# Designing a minibinder against a putative ovule protein from Solanoideae

Our target is a putative ovule protein from Solanoideae: MKPYIKELRLNFYWASEVSMDVMEALIPPPNLRFLTINGYRGTQFPTWITLSLNNLRVLTLSECFNCTFLPPLGKLPFLEILWIRLMDELKHVGNEFLGLPGTINTFPKLKKLRFSYCSEWEEWTDIKPEVGFSVMPSLKELELNCCEKA

Our starting minibinder is: QNLTKEELTQKYRRQLSSIPVKASDEESDNEEYYMNPDYFDPDRIDEDLIISLLEKAMERLTKKIDKKFQ

The structures and binding effects here are all computed rather than measured, so they may be mistaken.

## K64R

We begin in the binder's third helix with K64R, which is predicted to be tolerated. Lysine lies against target D21 and forms a salt bridge with it, and arginine does the same. Either long, positive side chain seems to suit this acidic partner. We keep the starting design.

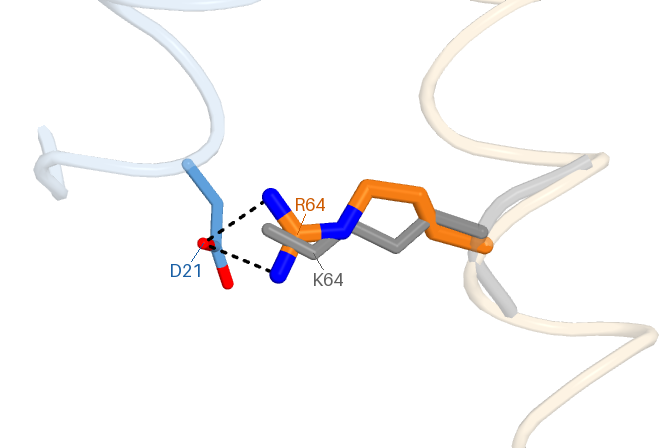
K64R beside target D21, with the old side chain in gray, the new one in orange and target residues in blue. Only one of the repeated predictions is pictured each time, with dashes for its possible hydrogen bonds; the text follows the consensus of the predictions, so the two can differ.

## R60L

One turn back along that helix, R60L scores about level with the starting design. Arginine touches target A25 and I27 and hydrogen-bonds to the A25 backbone. Leucine retains only the packing against A25, which suggests that arginine's extra contacts add little. We leave R60 in place.

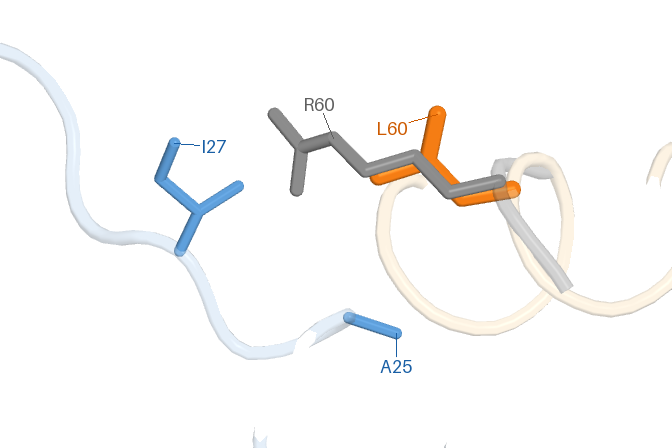
R60L with target A25 and I27.

## Y39W

With Y39W, in a binder loop, predicted affinity is essentially unchanged. This position hydrogen-bonds to target R9 through its own backbone, which tryptophan offers just as tyrosine does. The larger ring finds no new partner, and tyrosine stays.

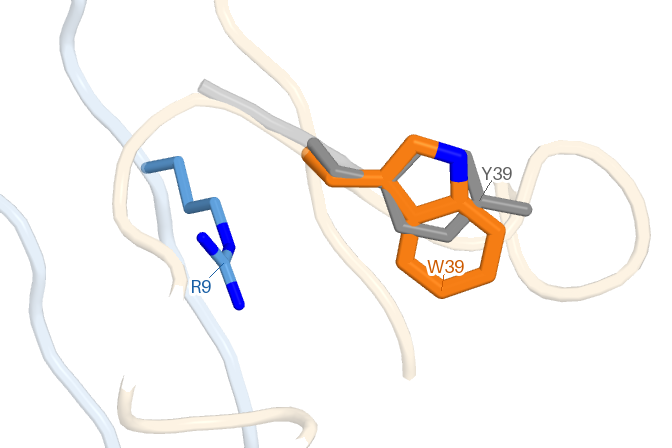
Y39W next to target R9.

## L53V

The calculation neither favors nor disfavors L53V, in the third helix. Both hydrophobic side chains rest against target L8. Some contacts disappear elsewhere, including the salt bridge from binder E27 to target K6, without an evident cost. The starting sequence remains the best design so far.

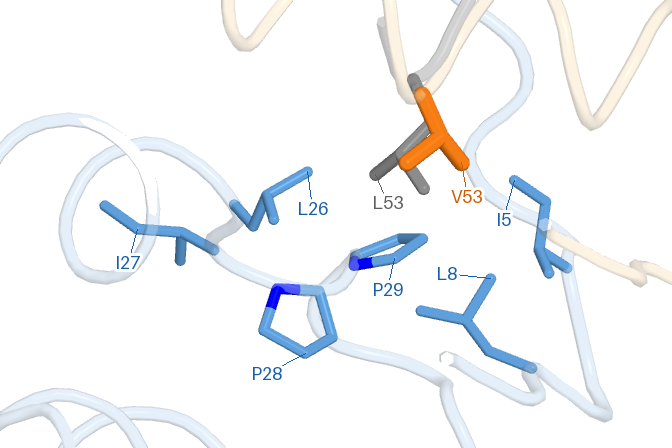
L53V among target I5, L8, L26, I27, P28 and P29.

## P20F

Now we move to the binder's strand, where P20F is predicted to be advantageous. Proline touches target N11 and shares a backbone hydrogen bond with it. Phenylalanine preserves that bond and lays its ring against target W14. Elsewhere, binder L53 reaches target I5, while binder S18 loses its hydrogen bonds to target S16.

The aromatic contact may help, and so may removing proline, which generally fits strands poorly. This variant cannot separate those explanations. We carry P20F forward.

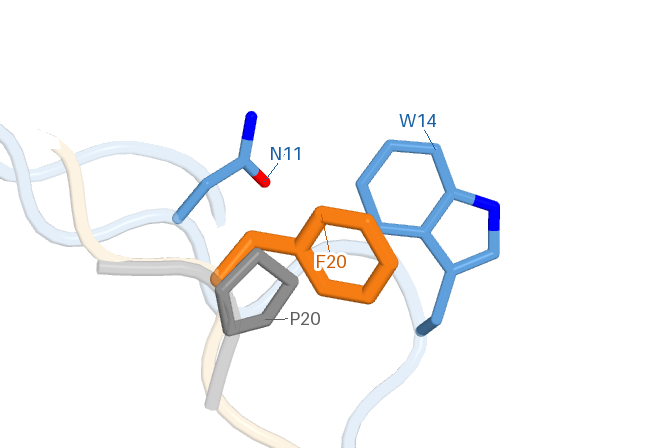
P20F with target N11 and W14.

## K22Y

Adding K22Y to that design makes little difference to the score. The strand's backbone hydrogen bond to target R9 survives, and tyrosine adds packing against target E7 and R9. However, binder F40 loses its contact with E7, and binder E27 loses its salt bridge to target K6. The gains and losses may cancel, and we keep lysine.

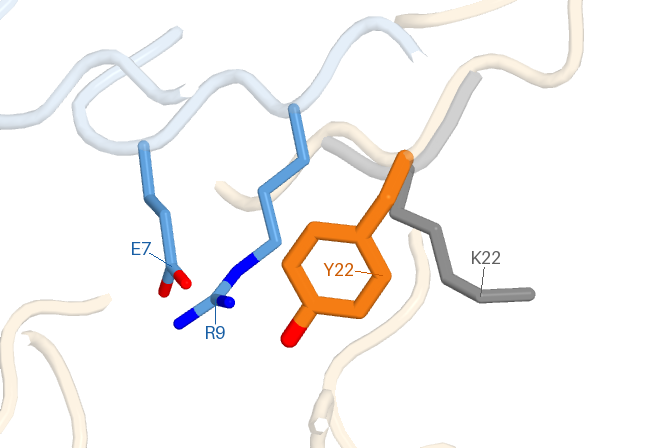
K22Y alongside target E7 and R9.

## Q15R

In the first helix, Q15R is disfavored by the calculation. Glutamine hydrogen-bonds to the backbone of target E17 and S19 and to the S19 side chain, while nestling against target V18 and V22. Arginine only grazes E17, S19 and V22. Although a glutamate is nearby, the longer, positive side chain apparently cannot reproduce glutamine's close polar fit. Q15 stays.

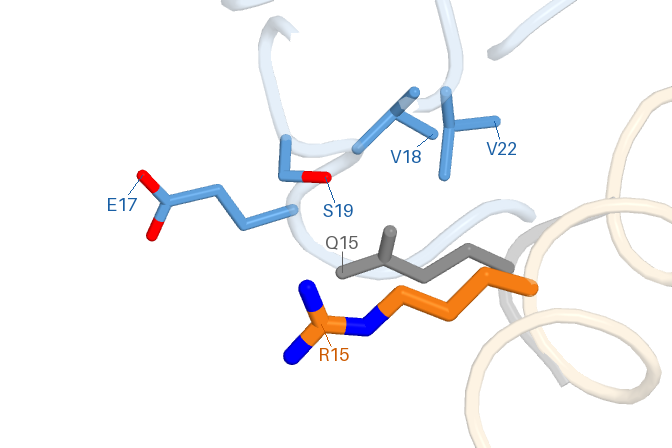
Q15R with target E17, V18, S19 and V22.

## P37W

The loop variant P37W scores about the same as the best design so far. Like proline, tryptophan touches target W83 and R85 and hydrogen-bonds through its backbone to target R9. It also reaches target N38, while neighboring binder N36 loses its bond to R9. The extra bulk brings no clear predicted benefit, so we retain proline.

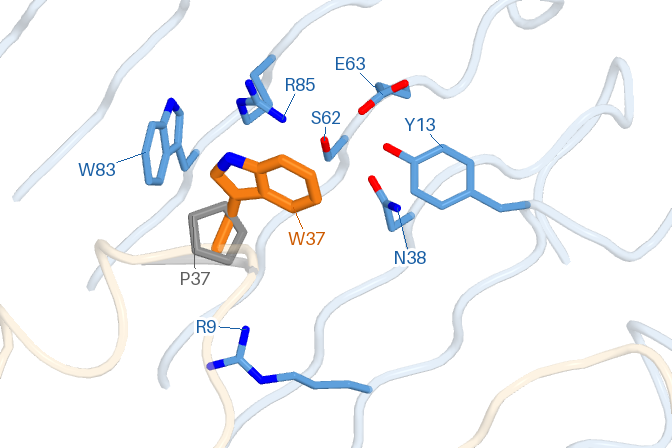
P37W amid target residues including R9, N38, W83 and R85.

## L49I

Back in the third helix, L49I is predicted to be tolerated. Leucine contacts target P3 and I5, whereas isoleucine contacts only I5. A hydrophobic side chain against I5 seems sufficient, with the precise branching less important. We do not carry the change forward.

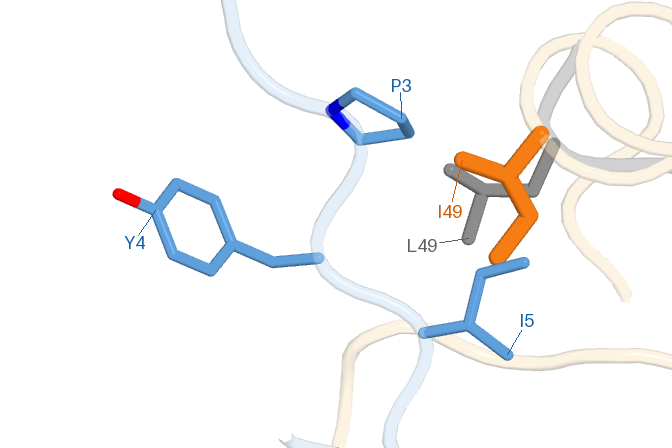
L49I near target P3, Y4 and I5.

## A57T

Predicted affinity holds steady with A57T, further along the same helix. Alanine sits against target A25 and L26, and the somewhat larger threonine keeps both contacts. Among the losses elsewhere, binder F20 no longer touches target W14, a hint that this ring contact is not the whole explanation for P20F. Alanine stays.

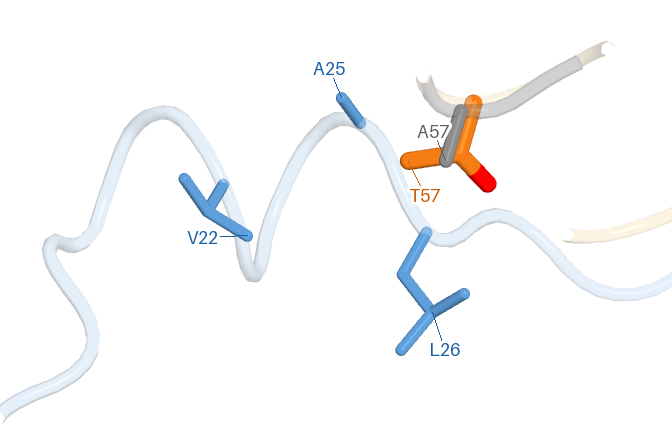
A57T facing target V22, A25 and L26.

## Q15E

We return to binder position 15 with Q15E, which is neither superior nor inferior by the score. Glutamate keeps the packing against target V18 and V22 and the hydrogen bonds to target S19, though it loses the bond to the E17 backbone. Glutamate closely matches glutamine in shape and, unlike arginine, has a side chain that accepts hydrogen bonds. Those may be the properties that matter here. We continue with glutamine.

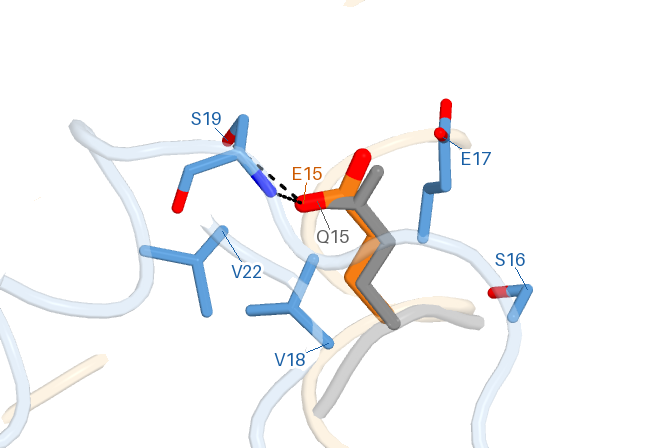
Q15E with target S16, E17, V18, S19 and V22.

## A57Q

A57Q scores far below the best design so far. Glutamine still touches target A25 and L26, as alanine does. Binder A23 loses target I5 and binder E27 loses its salt bridge to target K6, but both losses also occur with the tolerated L53V, so the contacts do not explain the drop. A plausible inference is limited space, with room for alanine or threonine but not a long polar side chain. We discard the change.

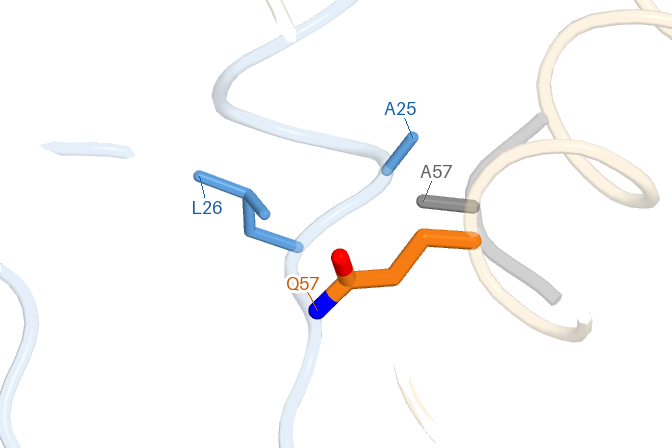
A57Q against target A25 and L26.

## A23N

Predicted affinity decreases with A23N, in the binder's strand. Both residues touch target I5, but asparagine brings a larger, polar group to a hydrophobic neighbor, which may be a poorer match than alanine's methyl. Contacts also change elsewhere, including the loss of binder L16 against target L26, so the cause is uncertain. We keep alanine.

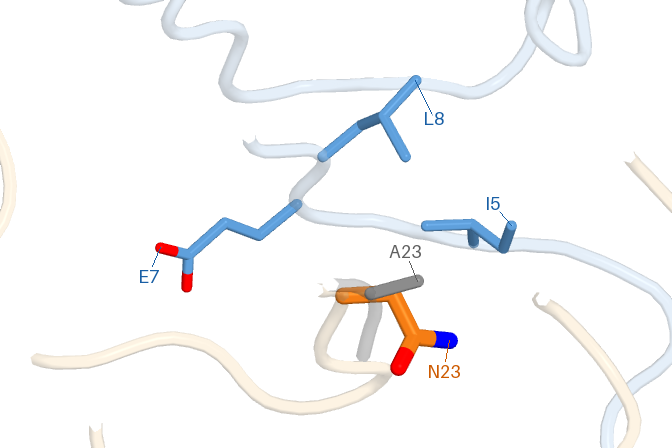
A23N with target I5, E7 and L8.

## R60T

R60T, in the third helix, is predicted to be tolerated. Like leucine earlier, threonine keeps the packing against target A25 while giving up arginine's hydrogen bond and its contact with target I27. With such different side chains scoring alike, this position looks permissive. P20F is still the only change we carry.

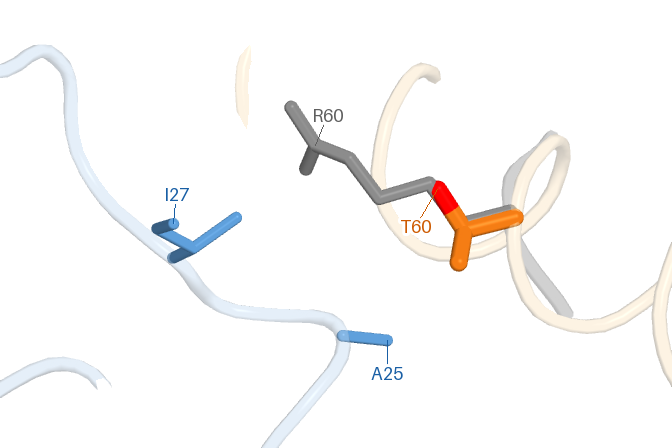
R60T beside target A25 and I27.

## Y34E

In the second helix, Y34E is favored by the calculation. Tyrosine lies against target E7 and F34. Glutamate instead forms a salt bridge with target K112, while binder E31 loses its own bridge to that lysine and its contact with target I81.

The preceding binder loop changes partners too. S28 now hydrogen-bonds to target E7 through both backbone and side chain, D25 touches target P3, and E27 loses its bridge to target K6. The predicted gain may therefore reflect the whole local rearrangement as much as the new charge pair. P20F/Y34E becomes the best design so far.

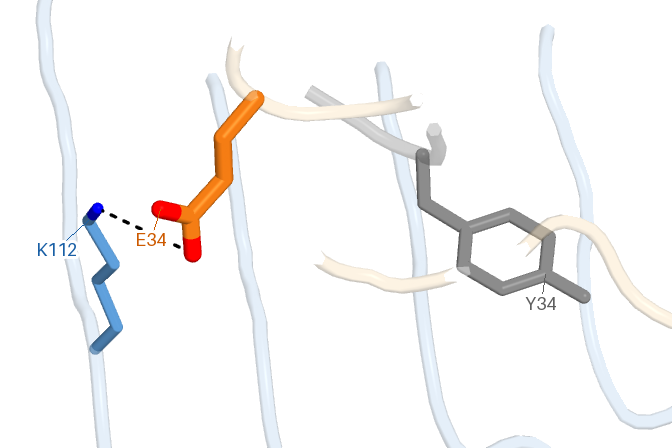
Y34E with target K112, the old binder overlaid on the new pose.

## S28D

On this background, the loop change S28D is predicted to be damaging. Serine hydrogen-bonds to target E7 and rests against target F34. Aspartate loses those bonds and hardly reaches F34, and binder N30 and Y33 lose their hydrogen bonds to target R57 and T60, respectively. Replacing a hydroxyl donor with a negative charge near a glutamate probably unsettles this stretch. Serine stays.

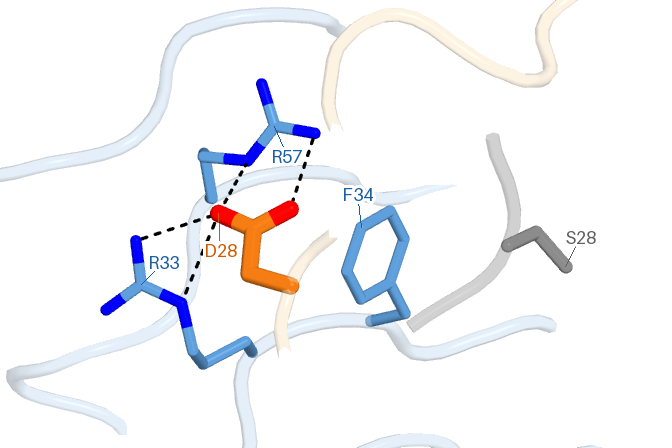
S28D with target R33, F34 and R57, the old binder overlaid on the new pose.

## M35A

M35A, in the second helix, scores on a par with the best design so far. In the starting design methionine touches target I81 and W83, but in the current one it has no consistent partner, and neither does alanine. That probably explains why trimming it costs so little. We leave methionine in place.

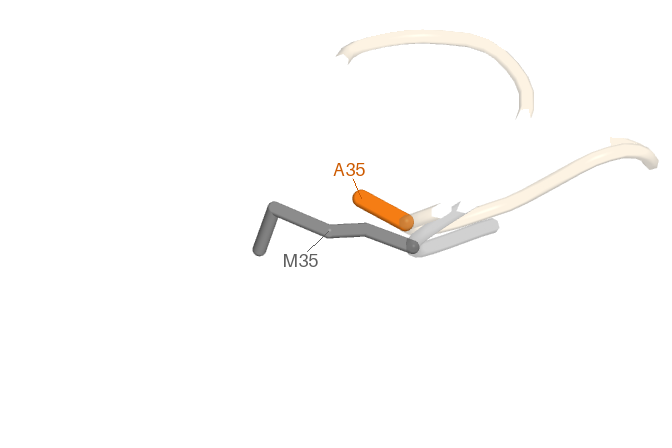
M35A, with no target residue close enough to be drawn.

## L61R

With L61R, in the third helix, predicted affinity decreases sharply. Leucine fits against target D21, V22 and A25. Arginine gains a salt bridge to D21 but loses V22, and binder Y12 loses both its hydrogen bond and its packing with D21. The new charge pair seems a poor trade for a hydrophobic contact and a neighbor's interactions. We keep leucine.

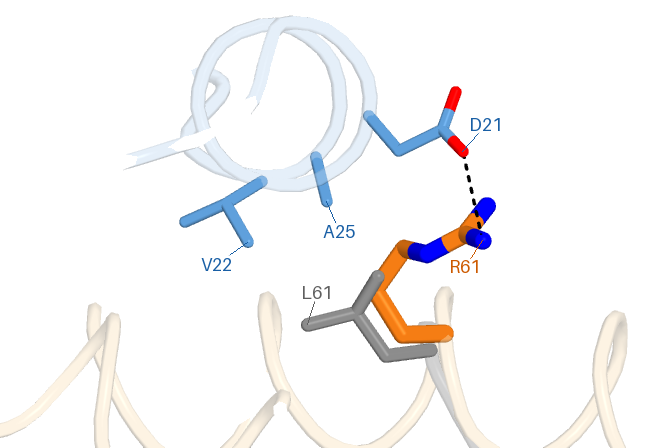
L61R facing target D21, V22 and A25.

## V21D

The strand variant V21D is inferior by the score. Valine sits against target L10, whereas aspartate touches target R9, and the binder shifts on the target. Binder K22 loses its backbone hydrogen bond with R9, and binder I19 and A23 lose target V18 and I5, respectively. Despite new contacts elsewhere, a charge at this hydrophobic position appears to disturb the strand pairing. Valine stays.

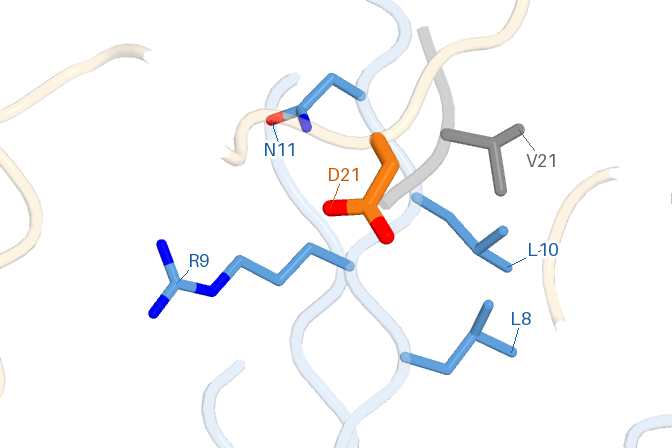
V21D with target L8, R9, L10 and N11.

## P20F/Y34E and what the target wants

The best design overall carries P20F/Y34E, scores above the start and has a confidently predicted interface: QNLTKEELTQKYRRQLSSIFVKASDEESDNEEYEMNPDYFDPDRIDEDLIISLLEKAMERLTKKIDKKFQ

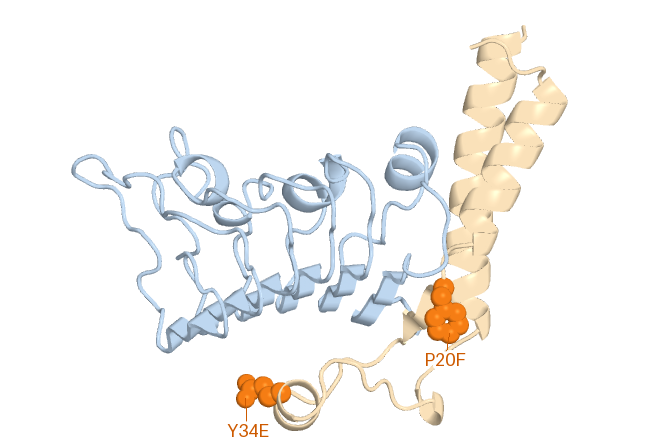
The final complex, with the target in pale blue, the binder in pale orange and the P20F/Y34E side chains as orange spheres.

So what do the predictions favor? First, they favor a binder strand whose positions 20, 22 and 24 pair with the backbone of target N11, R9, E7 and K6. Phenylalanine is preferred to proline at 20, although its contact with target W14 is absent from the final model. Between the paired positions, the calculation prefers the compact hydrophobic V21 and A23, facing target L10 and I5, to the polar replacements tried.

Second, they favor a close fit around target D21, V22, A25 and L26. That means leucine at binder 61, a small residue such as alanine or threonine at 57, and glutamine or glutamate at 15 to hydrogen-bond with target S19. Binder Y12 and L16 also contact this patch, but remain untested.

Third, they favor glutamate at binder 34, paired with target K112, together with serine at 28, bonded to target E7. Binder positions 22, 35, 37, 39, 60 and 64 accept the replacements tried, and 49 and 53 each accept another branched hydrophobic residue.

Above all, the predictions argue against glutamine at binder 57 and arginine at 61, followed by arginine at 15, asparagine at 23 and aspartate at 21 or 28.